Engineer: The target is a META domain-containing protein from Altericroceibacterium indicum, possibly just one domain of it, and the binder is a 67-residue minibinder.

Target: MTNKTTKILLGLAPLLLAGCATNSQLTTGDSIRELAGTSWELLTPHTISGNTPKLEKGQYTITFGDNGQLFAKLDCNRGSAQWSQNVTSGGAGSLTISPVAMTKVMCPTGSLDTLLAKQLQDVRSYSISDGLLSLSLQPYGDTIIWRPIRK

Starting design: DERRRIRRIIRRLTRRNMRRIRRELRRAARRMGVDEERVEDILLVLDVIGPRRIRTLERHVMQMLDQ

Predicted starting complex, target first:
């Protein structure tokens, strides 16, 4: 008598899994985002010139805030923007970043601060593969690659 | 000339020879004195970009070698 009610609830677990699969693409009350709460350090930029400056650890970072805010450290400058995504498949989807509000300190010659601030606005999609974040830029799908920051 | 050799290694990448290209690229980067952490990052980028975007892959790897 007592154990039957417990088993009935467990028997509905397959239906919950089907519902979870449907809901895994949707959020409860908020636009849940794969990127939310993650922080990334620049691994390899997109530049047209063949001369890319040496990257120092932690010199260029981005953080996707849970509240739709993006925070950027761009060399000697700091930036903020709004971000949103739509997941297309696990680890990939569309990504929109608003214009970056950035401090205006003069960084050393060769800094990527202004280039990256502009390129972040041109992002149209993201992909997470092998632990790396790839941001694809309009119009030609050029790529900026980031590695995760651990705490 | 190690840089030119690395470009040739990258340009030969296919799905079938990924393992061999990874080994060749690792050895070539080591001969250039690239530290092990950066070598591993280069190999991750090779896996992420893959053989379908060889010119993009080459650009990124050559940039990372200059780090």
């Amino acid at each position: 008598m007592t154990n039957k009610t417990t088993k009935i609830l467990l028997g509905l677990a397959p239906l919950l899994l089907a519902g979870c699969a449907t809901n895994s693409q949707l959020t409860t009350g908020d636009s849940i985002r794969e990127l939310a709460g993650t922080s990334w350090e620049l691994l390899t930029p997109h530049t047209i010139s063949g001369n890319t400056p040496k990257l120092e650890k932690g010199q260029y970072t981005i953080t996707f805030g849970d509240n739709g805010q993006l925070f950027a450290k761009l060399d000697c400058n700091r930036g903020s923007a709004q971000w949103s995504q739509n997941v297309t498949s696990g680890g990939a989807g569309s990504l929109t970043i608003s214009p970056v509000a950035m401090t205006k300190v003069m960084c050393p010659t060769g800094s990527l601060d202004t280039l990256l601030a502009k390129q972040l606005q041109d992002v149209r999609s993201y992909s997470i593969s092998d632990g790396l974040l790839s941001l694809s830029l309009q119009p030609y799908g050029d790529t900026i690659i980031w590695r995760p920051i651990r705490k | 000339d190690e840089r030119r050799r690395i470009r040739r290694i990258i340009r030969r990448l296919t799905r079938r020879n990924m393992r061999r290209i990874r080994r060749e690229l690792r050895r070539a980067a080591r001969r250039m004195g690239v530290d092990e952490e950066r070598v591993e990052d280069i190999l991750l980028v090779l896996d992420v970009i893959g053989p379908r975007r060889i010119r993009t892959l080459e650009r990124h790897v050559m940039q990372m070698l200059d780090q």

How does the binder sit?

Analyst: It lies with helices 3 and 4 against the target's strands and neighbouring loops. These structures, and every outcome we discuss, come from computation rather than measurement.

On binder helix 3, Val45, Val48 and Ile49 cover a patch formed by target Ser129, Leu132 and Ile145. Binder Glu37 and Asp41 pair with target Arg147, and binder Asp47 lies near target Asp130. On helix 4, His60 and Gln63 hydrogen-bond around target Thr44, while Met64 rests on target Leu43 and Thr44. This design is our first reference, the running best on which each step is built and against which it is compared.

Engineer: What does Val45Ala do, in helix 3?

Analyst: Predicted affinity decreases sharply. The valine rests against target Ile145, whereas with alanine the binder has no reliably predicted placement. Losing the branched side chain probably leaves a hollow in the nonpolar interface.

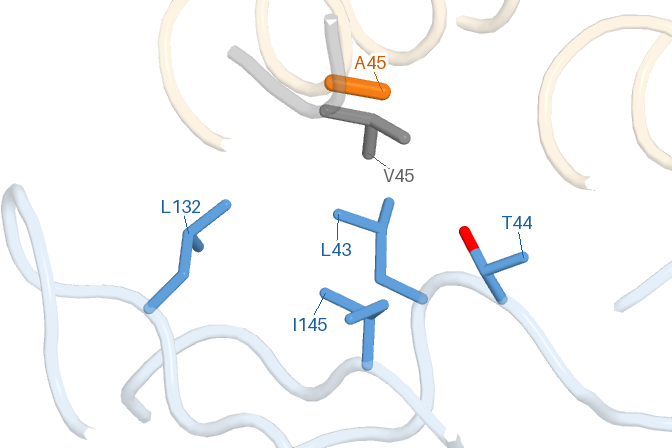
Val45Ala near target Leu43, Thr44, Leu132 and Ile145, with the old side chain gray, the new one orange and target residues blue. Here and below, any dashes link polar atoms that lie close in one sampled model; the text counts only contacts that most of the models share.

Engineer: And Arg38Thr, in the same helix?

Analyst: Predicted affinity is essentially unchanged. Neither side chain keeps a consistent contact with the target, so the reference stays.

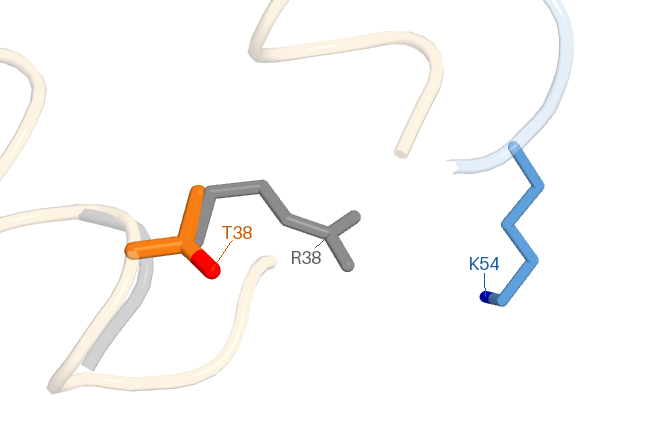
Arg38Thr, shown with target Lys54.

Engineer: What about Asp47Asn?

Analyst: It outperforms the reference in silico by a wide margin and replaces it. The aspartate puts a negative charge close to target Asp130, while the similarly sized but neutral asparagine only grazes that residue. The gain likely comes from relieving repulsion.

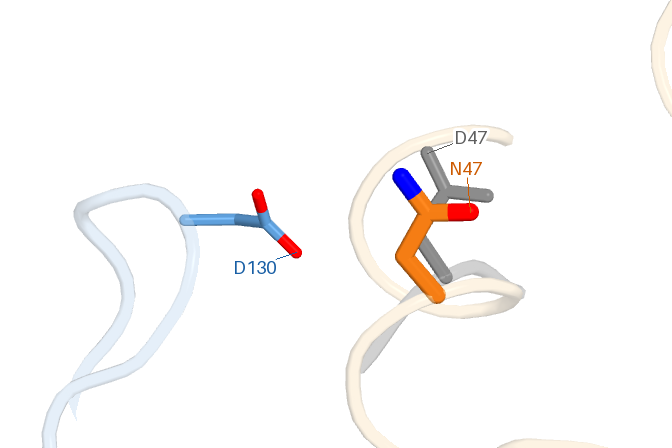
Asp47Asn beside target Asp130.

Engineer: How does Arg53Asn fare, in the loop between helices 3 and 4?

Analyst: It performs about level in silico and is not kept. The arginine hydrogen-bonds to target Thr143, and the shorter asparagine finds no lasting partner. Binder His60 gains a hydrogen bond to Thr143, which may compensate.

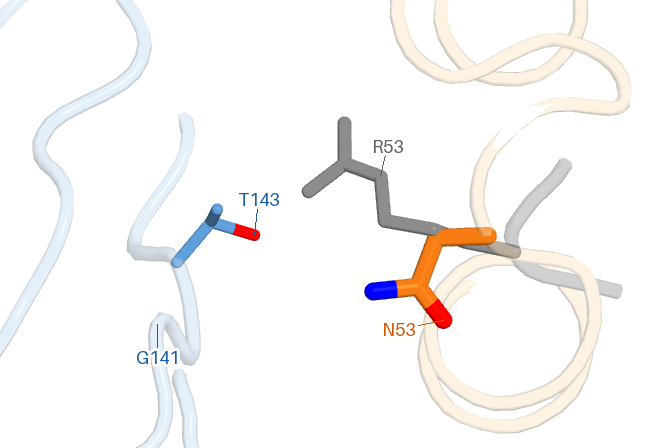
Arg53Asn with target Gly141 and Thr143.

Engineer: Back in helix 3, what comes of Ile49Met?

Analyst: There is a large decrease in predicted affinity, so isoleucine stays. Both side chains touch target Ile145, and the hydrogen bond to target Thr143 passes from binder Arg53 to His60. Those contacts don't explain the drop, though flexible methionine may fit less snugly than branched isoleucine.

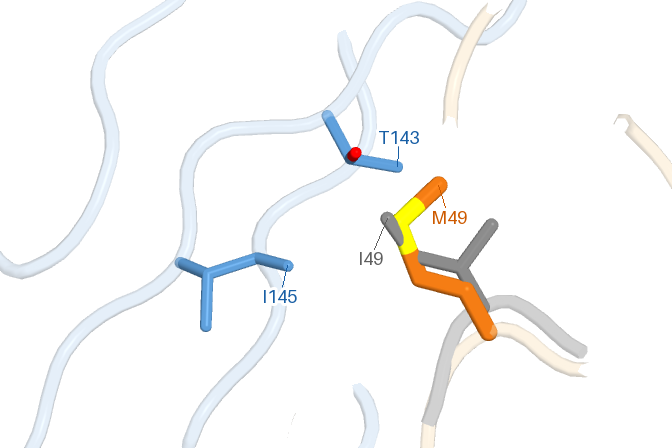
Ile49Met near target Thr143 and Ile145.

Engineer: Suppose Glu37Leu and Val45Ala go in together?

Analyst: The pair badly underperforms in silico and is dropped. In the reference, Glu37 only brushes target Arg147 and Val45 meets target Ile145; with both changed, the binder's position becomes uncertain. Val45Ala alone has the same effect, so this says little about Glu37Leu.

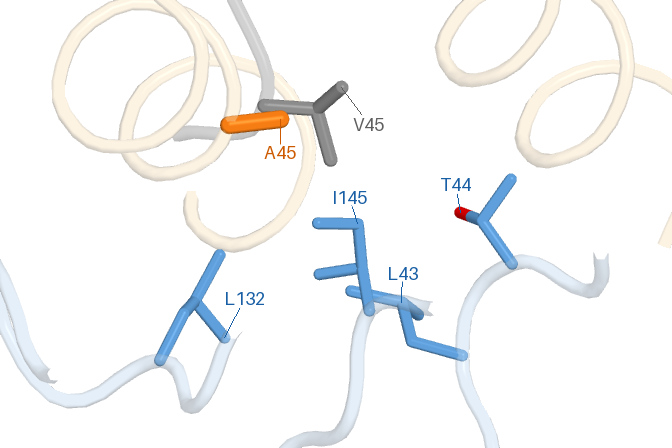
The Val45Ala substitution of this pair, with target Leu43, Thr44, Leu132 and Ile145.

Engineer: What happens with Gln67His, at the binder's C-terminus?

Analyst: Predicted affinity decreases steeply, and glutamine stays. It hydrogen-bonds to the backbone of target Pro53 and Leu55, leans on Leu55, and bonds to target Lys54 through its own backbone. Histidine merely rests against Lys54. Its ring presumably cannot match the reach and geometry of the flexible amide.

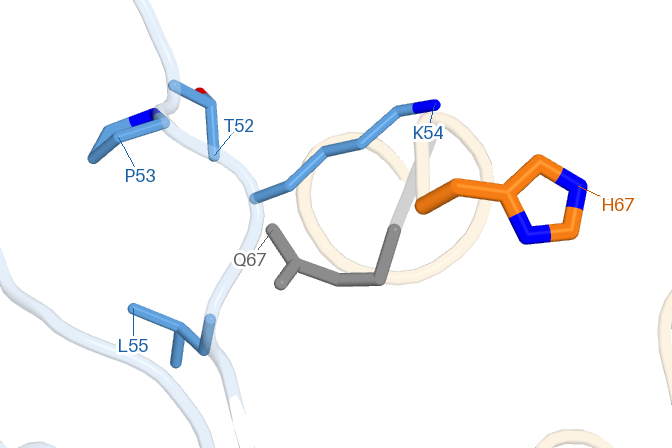
Gln67His beside target Thr52, Pro53, Lys54 and Leu55.

Engineer: And Leu44Arg in helix 3, combined with Thr56Ser in helix 4?

Analyst: Together they increase predicted affinity greatly and become the reference. Leu44 touches target Leu132, and arginine keeps that contact while extending to target Asp130. Binder Asn47 gains a hydrogen bond to Asp130, while Arg53 loses its bond to target Thr143. Neither residue at position 56 holds a regular contact here. A positive charge near Asp130 is a plausible benefit, but neither substitution appears alone, so the credit belongs to the pair.

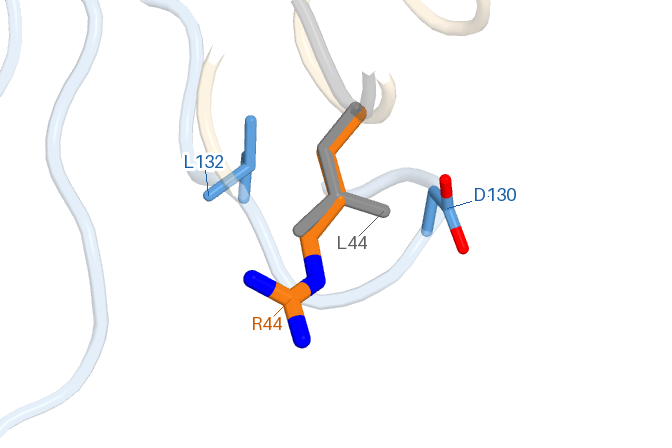
Leu44Arg with target Asp130 and Leu132.

Engineer: What about Asp35Ser, in the loop before helix 3?

Analyst: Predicted affinity holds about steady. Both residues lie away from the target, and the aspartate is retained.

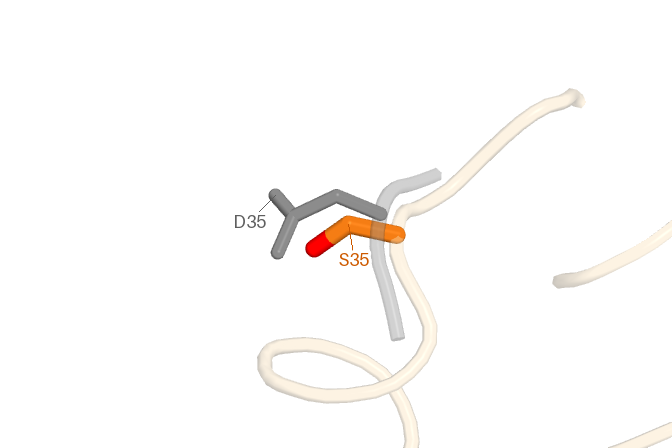
Asp35Ser, with no target residue close enough to draw.

Engineer: And Glu2Asp, in helix 1?

Analyst: It is roughly a tie in silico, leaving the reference as it is. The side chain shortens but keeps its charge, and neither version engages the target.

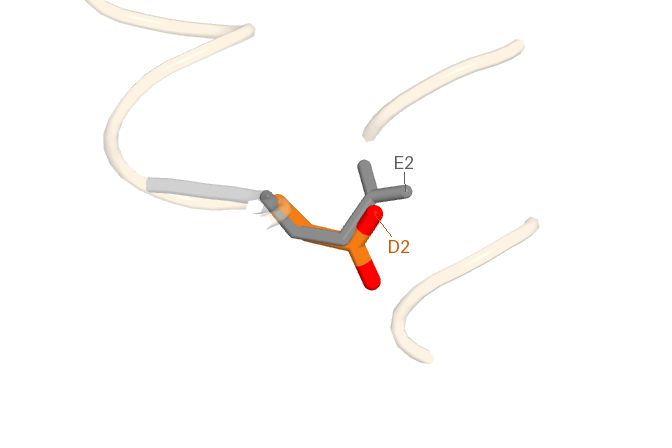
Glu2Asp, with no target residue within drawing range.

Engineer: How does His60Thr do, in helix 4?

Analyst: It underperforms heavily in silico and is set aside. Histidine lies against target Thr44 and hydrogen-bonds to both that residue and the backbone of target Thr143. Threonine still touches Thr44 but makes neither bond. Binder Val45 also loses target Ile145, and Gln63 loses its bonds to Thr44 and the target's Pro45 backbone. The ring seems to bridge the target's strands and help seat both helices.

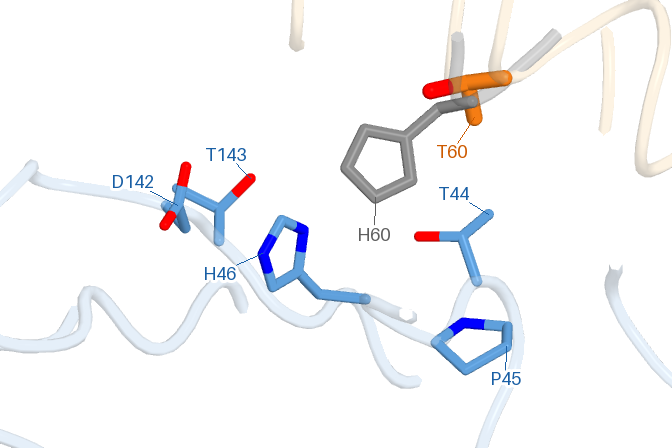
His60Thr among target Thr44, Pro45, His46, Asp142 and Thr143.

Engineer: One turn along, what does Gln63Phe do?

Analyst: Predicted affinity increases, making this the reference. Glutamine hydrogen-bonds to target Thr44, Thr47 and the Pro45 backbone. Phenylalanine gives up those bonds and nestles against target Thr44, Pro45, Thr52 and Leu55, while binder Asp66 gains a backbone hydrogen bond to target Lys54. Burying these carbon-rich surfaces under a ring apparently outweighs the lost polar contacts.

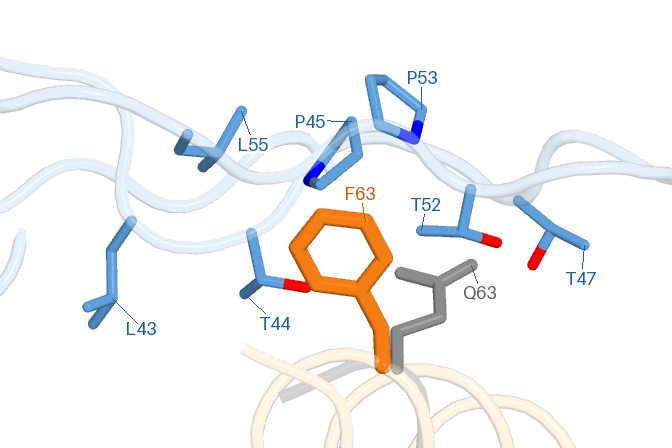
Gln63Phe with target Thr44, Pro45, Thr47, Thr52 and Leu55.

Engineer: And Arg59Pro, also in helix 4?

Analyst: The result is a large decrease in predicted affinity, so arginine remains. Its salt bridge to target Asp142 gives way to a proline contact with target Ile48, and binder Gln67 loses its bond to the target's Pro53 backbone. Proline also lacks the backbone NH that a helix relies on, so lost charge and distortion could both contribute.

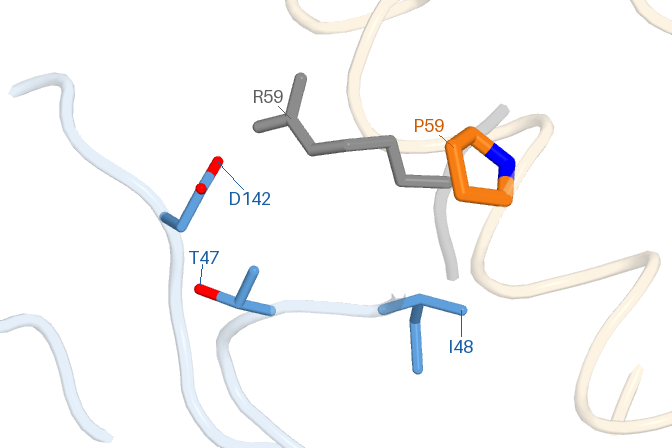
Arg59Pro near target Thr47, Ile48 and Asp142.

Engineer: What does Val45His give?

Analyst: It underperforms the reference by far in silico and is discarded. Histidine keeps valine's contact with target Ile145, reaches target Leu43 and Thr44, and hydrogen-bonds to Thr44. Meanwhile, binder His60 loses its bonds to Thr44 and the target's Pro45 backbone, so the new ring may be crowding it. Taken with the alanine result, this suggests a site that needs filling, but with something compact and nonpolar.

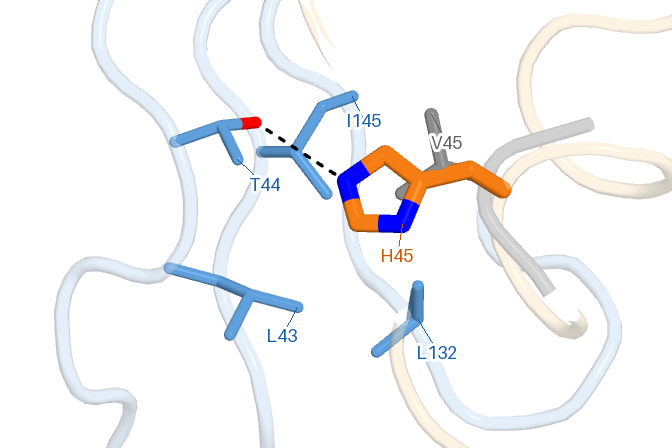
Val45His among target Leu43, Thr44, Leu132 and Ile145.

Engineer: What about Arg30Glu, in helix 2?

Analyst: Predicted affinity scarcely moves, and the substitution is not adopted. The charge reverses, but at a position that stays clear of the target.

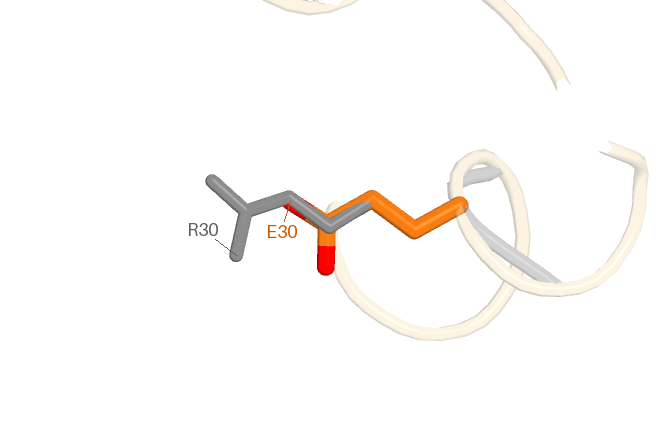
Arg30Glu, with no target residue near enough to show.

Engineer: And Arg53Asn on the current reference?

Analyst: It again comes out about even in silico, so arginine stays. Here the arginine hydrogen-bonds to the backbone of target Gly141, while asparagine has no persistent contact. That bond appears to contribute little.

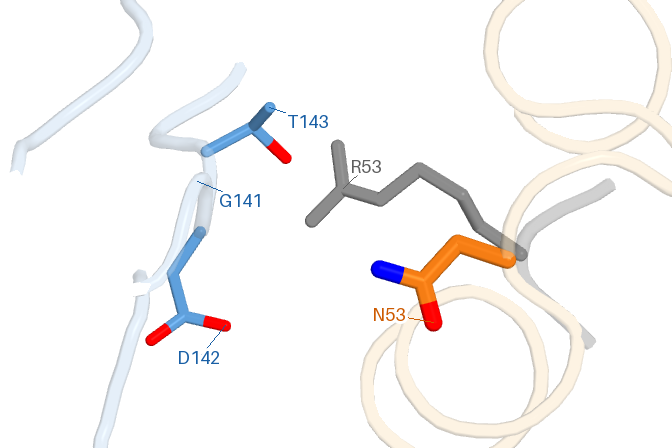
Arg53Asn with target Gly141, Asp142 and Thr143.

Engineer: Which design is best overall?

Analyst: The one carrying Leu44Arg, Asp47Asn, Thr56Ser and Gln63Phe. It far outperforms the start in silico, with a confidently predicted interface in which Ser56 now hydrogen-bonds to target Asp142.

Final design: DERRRIRRIIRRLTRRNMRRIRRELRRAARRMGVDEERVEDILRVLNVIGPRRIRSLERHVMFMLDQ

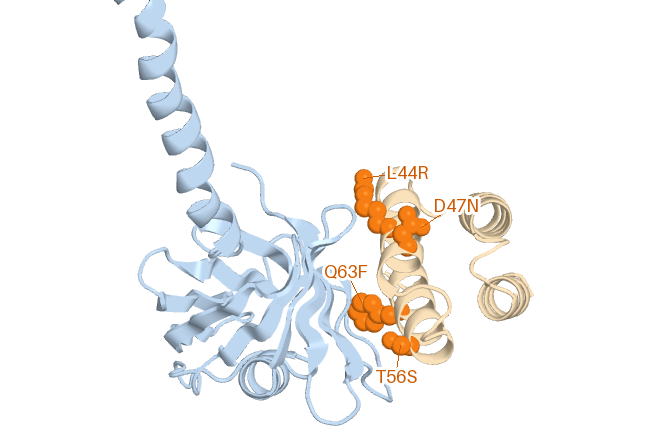
The whole final complex, with the target pale blue, the binder pale orange and the side chains that differ from the start as orange spheres.

Engineer: So what does this target want from a binder?

Analyst: The predictions favor branched, nonpolar side chains at binder positions 45 and 49, against target Ile145. They favor His60 bridging target Thr44 and Thr143, an aromatic ring at 63 against target Pro45 and Leu55, and Gln67 bonding to the backbone of that target loop.

Near the target's acidic residues, they favor neutral or positive partners: Asn47 by Asp130, Arg59 by Asp142, and Arg44, though its support comes only in combination with Ser56. Binder Asp41, Val48 and Met64 also line the interface, but no step tests them. Positions 2, 30, 35, 38 and 53 tolerate the changes tried.

They disfavor a negative charge at 47, a smaller or a bulky polar residue at 45, methionine at 49, proline at 59, and replacements that sacrifice the hydrogen bonds at 60 or 67.